Reading a Nanobody Interface on an Arenimonas PH Domain-Containing Protein, One Replacement at a Time

The target here is a PH domain-containing protein from Arenimonas, and the binder is a nanobody of 116 residues. Structures and binding verdicts alike are computed; nothing in this post was measured at the bench.

Target sequence: MDERDEWLTRLRKMRLSWPVRCARTFTPEEMARLSEGLWPASLEDRWVVWHDAGLLRAWRGATGECIYEAELTVDDGGAGHCRILRVCDEPDMYTRSAADAGELDRFEGVLALLLGRRREAAA

Starting nanobody: QVQLVESGGGLVRTGGSLRLSCAASGSNVRLYFAKWYRQAPGLQREWIATIQSDRPNEYASSVEGRFTGSRENEETVYLYLNNLEPEDTAVYYCEVFNRGSEEFYWGQGTQVTVSS

Predicted complex (target, then binder):
Amino acid sequence: MDERDEWLTRLRKMRLSWPVRCARTFTPEEMARLSEGLWPASLEDRWVVWHDAGLLRAWRGATGECIYEAELTVDDGGAGHCRILRVCDEPDMYTRSAADAGELDRFEGVLALLLGRRREAAA
Amino acid sequence: QVQLVESGGGLVRTGGSLRLSCAASGSNVRLYFAKWYRQAPGLQREWIATIQSDRPNEYASSVEGRFTGSRENEETVYLYLNNLEPEDTAVYYCEVFNRGSEEFYWGQGTQVTVSS
Repeated sequence: MDERDEWLTRLRKMRLSWPVRCARTFTPEEMARLSEGLWPASLEDRWVVWHDAGLLRAWRGATGECIYEAELTVDDGGAGHCRILRVCDEPDMYTRSAADAGELDRFEGVLALLLGRRREAAA
Repeated sequence: QVQLVESGGGLVRTGGSLRLSCAASGSNVRLYFAKWYRQAPGLQREWIATIQSDRPNEYASSVEGRFTGSRENEETVYLYLNNLEPEDTAVYYCEVFNRGSEEFYWGQGTQVTVSS
């Protein structure tokens, strides 16, 4: 059994979600890194991040709870496009920002753990 | 299939009040939330309120305490604008997310003009 497969039996699907309009794009190089994923080396790591079959998800590593889910479309050049970011909407699990921009900023911070700094939010 | 209509805008004096409404119609309308935005000429659209059924409403700091939202049902929400000031002059938009289609919809906007 692949080590990734063992992780996937522990990771939970998002249940209640809050949809946020998203216009994030990913280069083909970034898409490849997202597909490799960020898999915690220890329980102290806070995030698992992985793209598979058009779904980019971020989970809390310690609990397996899905906090972010984005449906990506890949264009002919291999770039990924996000139209909707779904944010965990279960207050007992995650305290969602009042403004959508706050969740977009936090999502960028989570992605940066895998992709490195893409850019500072200018919004 | 989903049609969204904002209404209730108009001209009021400083200190006045208005009630905006956002009403959706069409087949299989099940609004998850309604977000209110406004756009003054030459400025970017600004989020001001989110109205939801299972949780307290959320407001931008610029309007908190003056604006209050309510949800009548899964198809209609209101935004009460109180203590209006000239800087509140803008076109007010409602954005909704329909669970059935998984699409975002905007209305046409309703003009609010606050005179001195």

Residue numbers simply count along each chain as shown, so the nanobody's do not follow an antibody numbering scheme.

In the starting model, all three of the nanobody's binding loops touch the target. From CDR1, Y32 and F33 lie against the target's W18 and P19, while K35 forms a salt bridge with the target's D100. From CDR2, T50 and Q52 also rest on W18, R55 pairs with D89, and E58 pairs with R96. CDR3 brings both charge and bulk: E95 pairs with R21, E102 with R86 and E103 with R83, while F97 meets P19 and F104 fills in against P19, V20, R21 and I84. The framework's W47 touches A99. The surface is thus a greasy patch around W18 and P19, ringed by arginines and a few acids. In each round below, one or more replacements are made on the best design so far, the template.

How would you characterise the impact of E103V, in CDR3, on the bound state? It is predicted to be essentially unaltered, so the starting design remains the template. E103 forms a salt bridge with the target's R83, and V103 has only slight contact with it. Valine carries no charge, so that pairing is gone. The backbone of the neighbouring E102 gains a hydrogen bond to R83, which may make up for some of the loss.

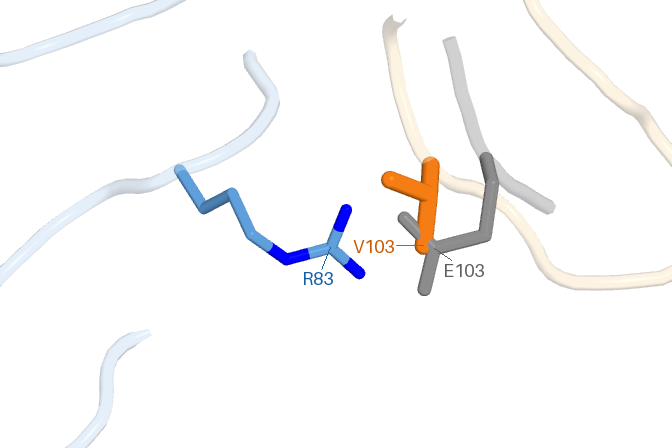
Close-up of E103V near the target's R83, with the old side chain in gray, the new one in orange and the target residue in blue. Here and below, any dashes link polar atoms that lie close in one sampled model; the description keeps to bonds found in a majority of the models.

Is F33Y/E58R, one replacement in CDR1 and one in CDR2, a neutral change as far as binding goes? No, it is predicted to be beneficial, and both replacements carry forward into a new template. Y33 keeps the contact with the target's W18 and P19 that F33 had. R58 still touches A98 but gives up the salt bridge E58 made with R96. The contacts show a loss and no clear gain, so they don't explain the improvement, and the pair can't be split into separate credits.

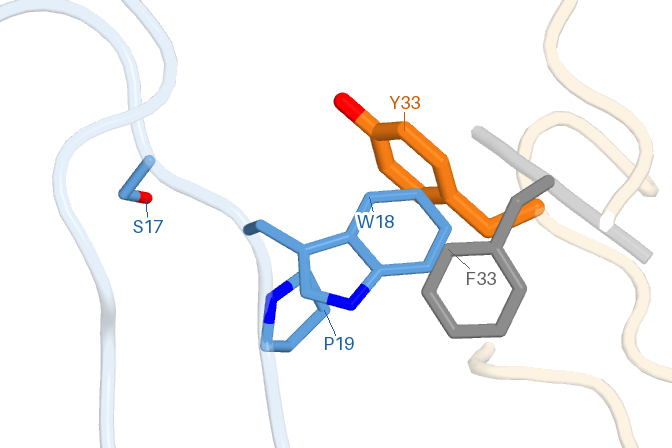
Close-up of F33Y beside the target's S17, W18 and P19.

Is F97Y/E103V, both in CDR3, deleterious to binding of the target? Yes, by prediction it is, and the template stays put. F97 rests on the target's P19 and I84; Y97 keeps P19 but loses I84. V103 again gives up the salt bridge with R83. Tyrosine's polar hydroxyl may suit the greasy I84 less well than plain phenylalanine does, though two replacements changed here and this round can't separate them.

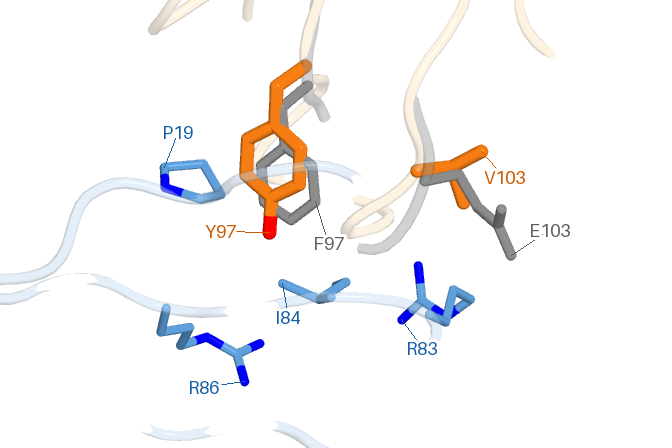
Close-up of F97Y and E103V with the target's P19, R83, I84 and R86.

What does Y105N, late in CDR3, do to the interaction with the target? Nothing notable; the interaction is predicted to hold, and the template is kept. Y105 has no steady contact with the target, and N105 makes only a glancing one with R21. A side chain that does little at the interface probably has little to lose when it is swapped.

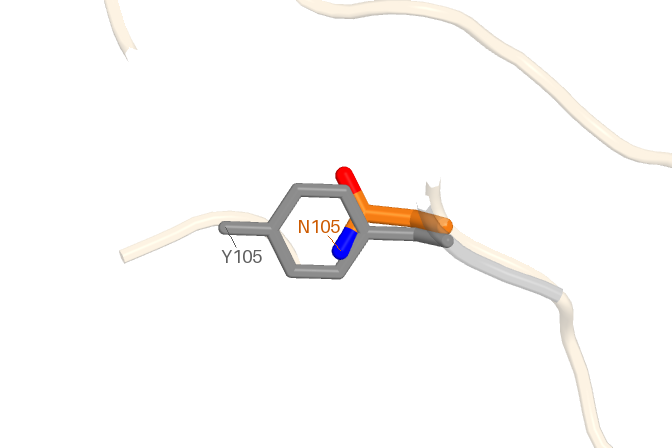
Close-up of Y105N, where no target residue is close enough to be drawn.

If F97Y were adopted by itself, would it be worth keeping for binding purposes? No, binding is expected to decline with it, so F97 remains in the template. This time Y97 still touches the target's P19 and I84, and even adds a hydrogen bond to R86. On contacts alone it looks like a gain, so they don't explain the drop. The round does show that this replacement is unfavorable on this template without any help from E103V.

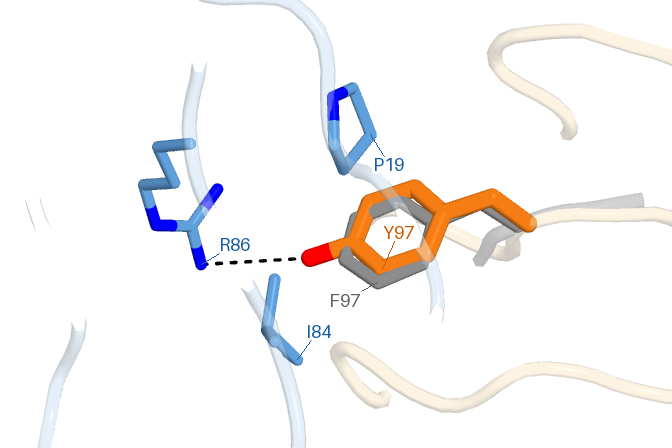
Close-up of F97Y beside the target's P19, I84 and R86.

Does R55Q/R58N, both in CDR2, leave binding intact? No, the pair is predicted to impair it, and the template doesn't change. R55 forms a salt bridge with the target's D89, hydrogen-bonds to that residue's backbone and touches P91. Q55 keeps just a hydrogen bond to D89. N58, like R58, still touches A98. The likely weak point is the lost charge at 55, since neutral glutamine can't form a salt bridge with an acid, but the shared round leaves that unproven.

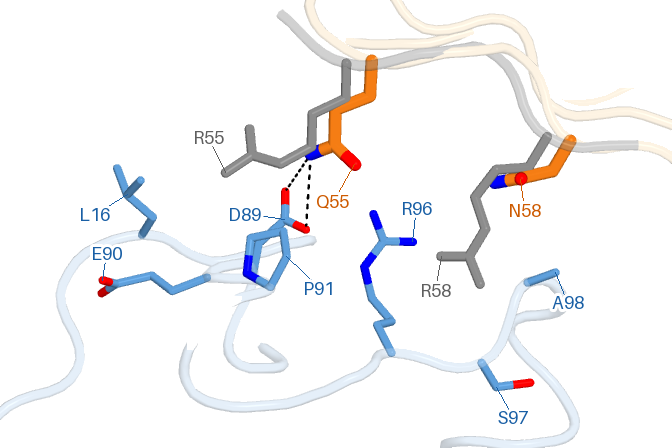
Close-up of R55Q and R58N with the target's L16, D89, E90, P91, R96, S97 and A98.

How would you characterise the impact of E95Q, in CDR3, on the bound state? The bound state is predicted to be strongly destabilised, and E95 stays. In the template, E95 forms a salt bridge with the target's R21. With Q95, the model finds no reliable placement for the binder, so there are no new contacts to read. Glutamine is close to glutamate in size but has no charge, which suggests that the negative charge facing R21 matters a great deal.

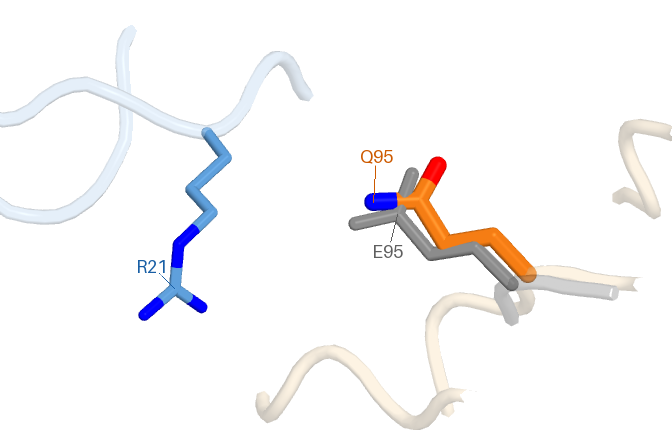
Close-up of E95Q beside the target's R21.

Is Q52F/R55Y, again in CDR2, a neutral change as far as binding goes? No, it is predicted to be highly detrimental, and the template is retained. Q52 lies on the target's W18 and hydrogen-bonds to R96, while R55 holds D89 through charge. The double variant has no dependable modelled pose. Two large aromatic rings replace two polar side chains, one of them charged, and the loss of R55's positive charge opposite D89 is a plausible part of the trouble. The round can't say which replacement does more harm.

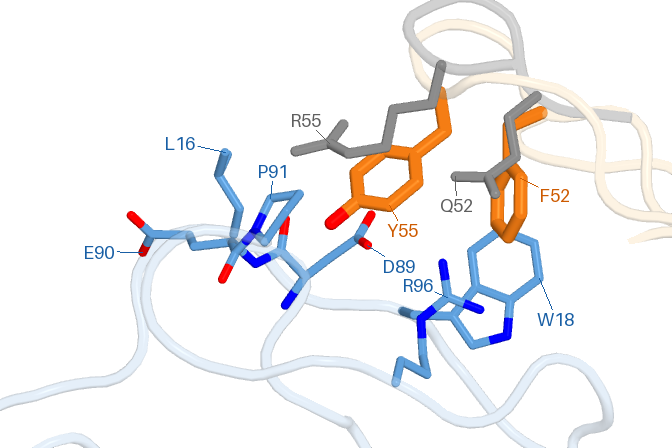
Close-up of Q52F and R55Y, laid onto the earlier design's pose, with the target's L16, W18, D89, E90, P91 and R96.

Is F97S, in CDR3, deleterious to binding of the target? Yes, severely so by prediction, and F97 is kept. F97 covers the target's P19 and I84. With S97, the model no longer settles on a trustworthy arrangement. Serine is small and polar, so it probably can't supply the greasy bulk that this spot beside P19 calls for.

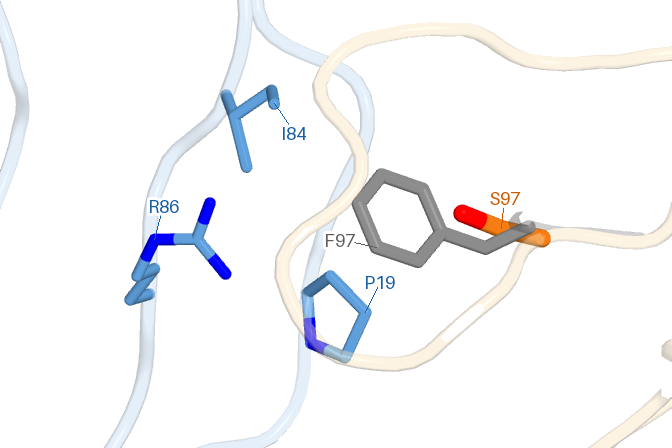
Close-up of F97S, laid onto the earlier design's pose, with the target's P19, I84 and R86.

What does K35N/F97Y/E102D, one replacement in CDR1 and two in CDR3, do to the interaction with the target? It is predicted to tighten it, and all three replacements join the template. N35 trades K35's salt bridge with the target's D100 for a hydrogen bond, and Y33 now hydrogen-bonds to D100 too. Y97 keeps P19 but not I84. D102 keeps the salt bridge with R86, while losing E102's backbone hydrogen bond to R83 and its uneasy closeness to the acidic E71. Easing that repulsion may help. F97Y was unfavorable alone, so its effect seems to depend on its surroundings, and the gain belongs to the trio.

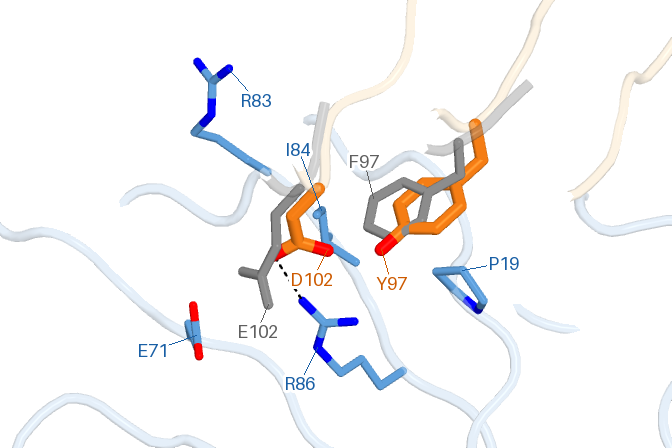
Close-up of F97Y and E102D with the target's P19, E71, R83, I84 and R86.

If Y33E/N35Y/R58I, two replacements in CDR1 and one in CDR2, were adopted, would it be worth keeping for binding purposes? No, binding is expected to fall sharply, and the template stands. Y33 lies on the target's W18 and P19 and hydrogen-bonds to D100 and to the backbone of P19. N35 also hydrogen-bonds to D100, and R58 touches A98. None of this survives in a pose the model can vouch for. E33 would bring a negative charge close to the acidic D100, a likely source of repulsion, but three changes at once leave the blame shared.

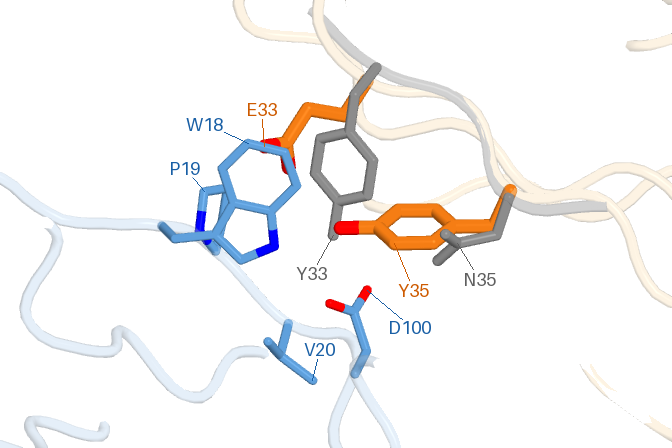
Close-up of Y33E and N35Y, laid onto the earlier design's pose, with the target's W18, P19, V20 and D100.

Does Y33F/Y97W, in CDR1 and CDR3, leave binding intact? No, it is predicted to impair binding badly, and both tyrosines stay in the template. F33 still lies on the target's W18 and P19, and W97 still meets P19. What disappears is Y33's pair of hydrogen bonds, to D100 and to the backbone of P19. Phenylalanine has no hydroxyl with which to make them, which may account for part of the fall, though W97's share is unknown.

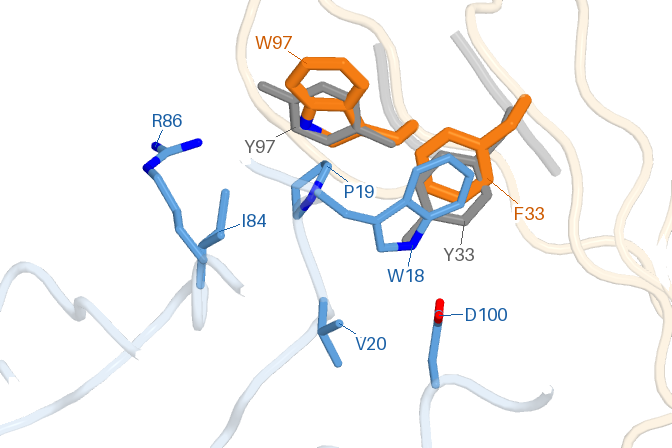
Close-up of Y33F and Y97W with the target's W18, P19, V20, I84, R86 and D100.

How would you characterise the impact of Y32V/Y97L/F104G, one replacement in CDR1 and two in CDR3, on the bound state? It is predicted to be heavily destabilised, so the template is unchanged. Y32 covers the target's W18 and P19, Y97 meets P19, and F104 reaches P19, V20, R21 and I84. The triple variant yields no pose worth trusting. Three aromatic rings go at once, and glycine has no side chain at all to fill the place of F104. How the damage divides among the three can't be told.

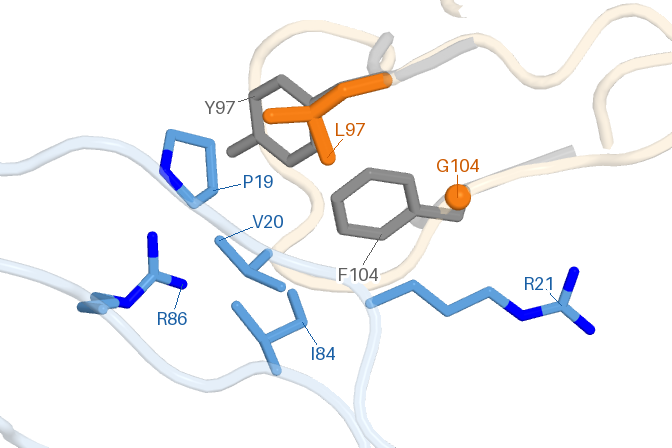
Close-up of Y97L and F104G, laid onto the earlier design's pose, with the target's P19, V20, R21, I84 and R86.

Is Q52P, in CDR2, a neutral change as far as binding goes? No, it is predicted to be beneficial, and P52 enters the template. In the current template Q52 touches only the target's W18, having already lost its earlier hydrogen bond to R96. P52 rests on W18 as well. Proline is less polar than glutamine, which may suit the broad aromatic face of a tryptophan, but the listed contact is the same before and after, so the explanation is tentative. The credit, at least, is clear, since this is a single replacement.

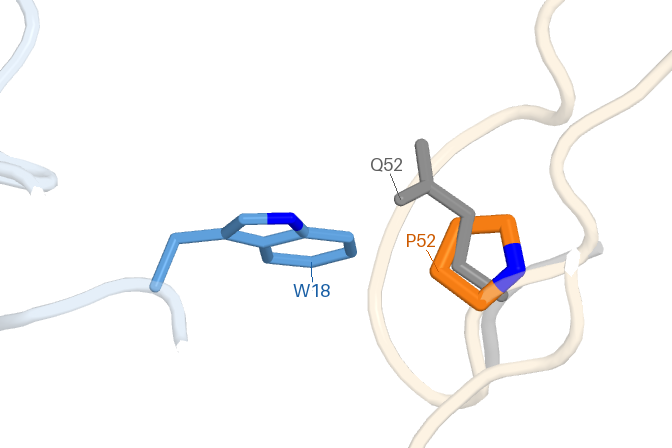
Close-up of Q52P beside the target's W18.

Is Y32R/F104D, in CDR1 and CDR3, deleterious to binding of the target? Yes, profoundly so in the model, and the template holds. Y32 sits on the target's W18 and P19, and F104 on P19, V20, R21 and I84. With both replaced, the binder has no well-defined modelled placement. A charged aspartate is probably a poor substitute for phenylalanine among P19, V20 and I84, even with R21 nearby. The part played by R32 stays open.

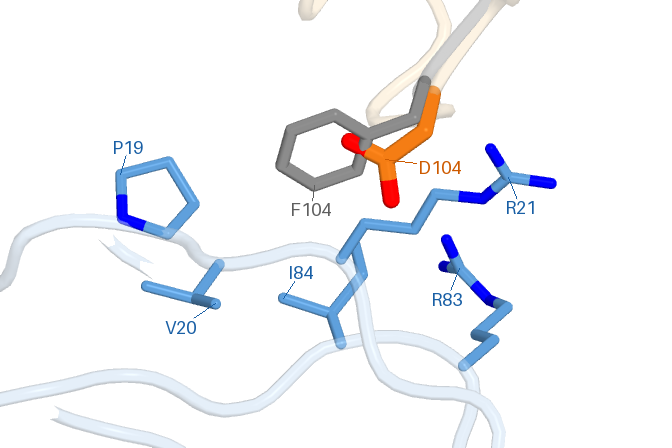
Close-up of F104D, laid onto the earlier design's pose, with the target's P19, V20, R21, R83 and I84.

What does Y33W/Y97A/E103Y, one replacement in CDR1 and two in CDR3, do to the interaction with the target? It is predicted to loosen it drastically, and none of the three is adopted. Y33 brings its contact with W18, P19 and D100 plus two hydrogen bonds, Y97 covers P19, and E103 pairs with R83. The variant gives no pose to rely on. Alanine is much smaller than tyrosine and probably leaves P19 poorly covered, though the other two changes may matter just as much.

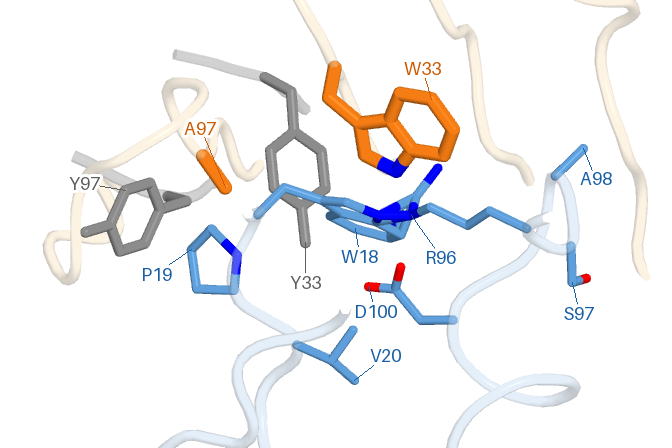
Close-up of Y33W and Y97A with the target's W18, P19, V20, R96, S97, A98 and D100.

If F104M, in CDR3, were adopted, would it be worth keeping for binding purposes? No, binding is expected to drop steeply, and F104 remains. F104 touches the target's P19, V20, R21 and I84, and with M104 the model offers no pose that can be trusted. Methionine is also greasy and fairly large, so hydrophobicity alone doesn't seem to be enough. An aromatic ring appears to be what this spot needs.

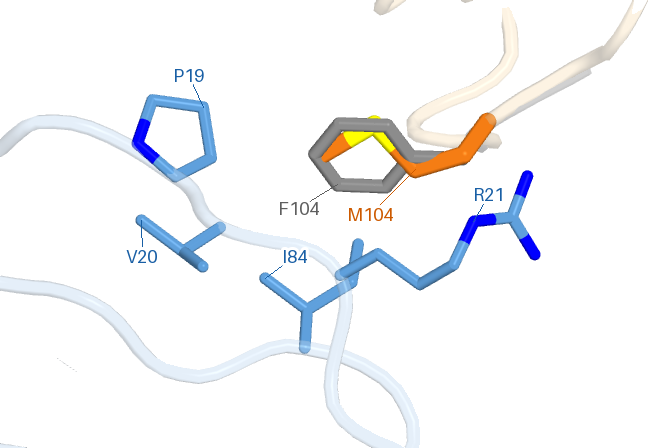
Close-up of F104M with the target's P19, V20, R21 and I84.

Does Y32Q, in CDR1, leave binding intact? Yes, it is predicted to be essentially untouched, and the template keeps Y32. Y32 lies on the target's W18 and P19, whereas Q32 has only a light brush with P19. Losing an aromatic contact at no predicted cost is a surprise that the contacts don't explain. Perhaps the neighbouring aromatic residues already cover this patch well enough.

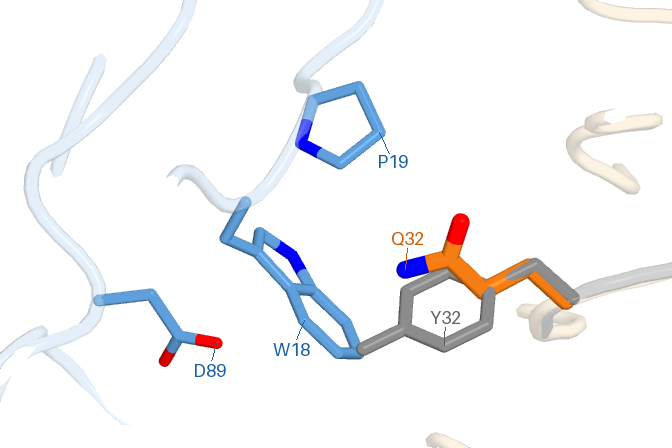
Close-up of Y32Q with the target's W18, P19 and D89.

That closes the series. The overall best is the template that took on Q52P. It differs from the starting design by F33Y, K35N, Q52P, E58R, F97Y and E102D, and its binding is predicted to be far better than the starting design's.

Final nanobody: QVQLVESGGGLVRTGGSLRLSCAASGSNVRLYYANWYRQAPGLQREWIATIPSDRPNRYASSVEGRFTGSRENEETVYLYLNNLEPEDTAVYYCEVYNRGSDEFYWGQGTQVTVSS

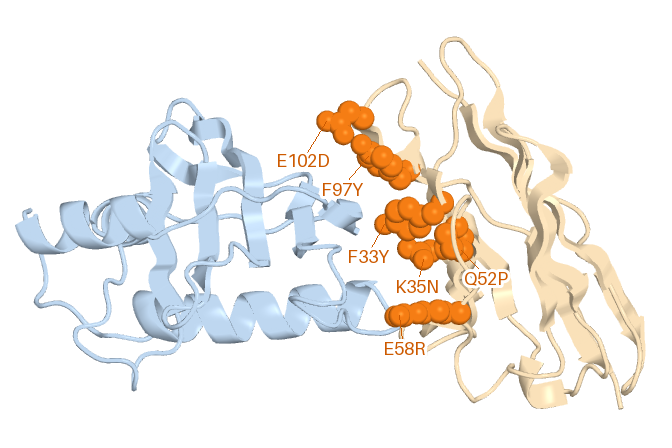
The whole final complex, with the target in pale blue, the binder in pale orange and the side chains that differ from the start as orange spheres.

What does this target want from a binder? Above all, the predictions favor an aromatic ring at 104, against P19, V20, R21 and I84: methionine alone fails badly there, and glycine and aspartate sit in failed combinations. They also favor a negative charge at 95 to meet R21, where even the closely matched glutamine fails.

At 97, over P19, the predictions favor an aromatic side chain. Serine alone is a severe loss, and leucine and alanine appear only in failed combinations. The choice of ring depends on context: tyrosine hurts alone but belongs to a winning trio, and tryptophan appears only in a failed pair.

At 33, tyrosine looks best, covering W18 and P19 while hydrogen-bonding to D100, with N35 alongside. Phenylalanine, glutamate and tryptophan at 33 all fail in company on later templates, so the case is suggestive rather than proven. At 52, a compact proline against W18 is favored. An arginine at 55 to pair with D89 is the cautious choice, since both rounds that remove it lose ground, each with a second change. Arginine at 58 arrives in a winning pair, but its own share is unknown.

Other positions look more forgiving. Glutamine at 32, asparagine at 105 and, on the starting design, valine at 103 each cost nothing noticeable. What the predictions warn against is shrinking the aromatic side chains at 97 and 104, or removing the negative charge that faces R21.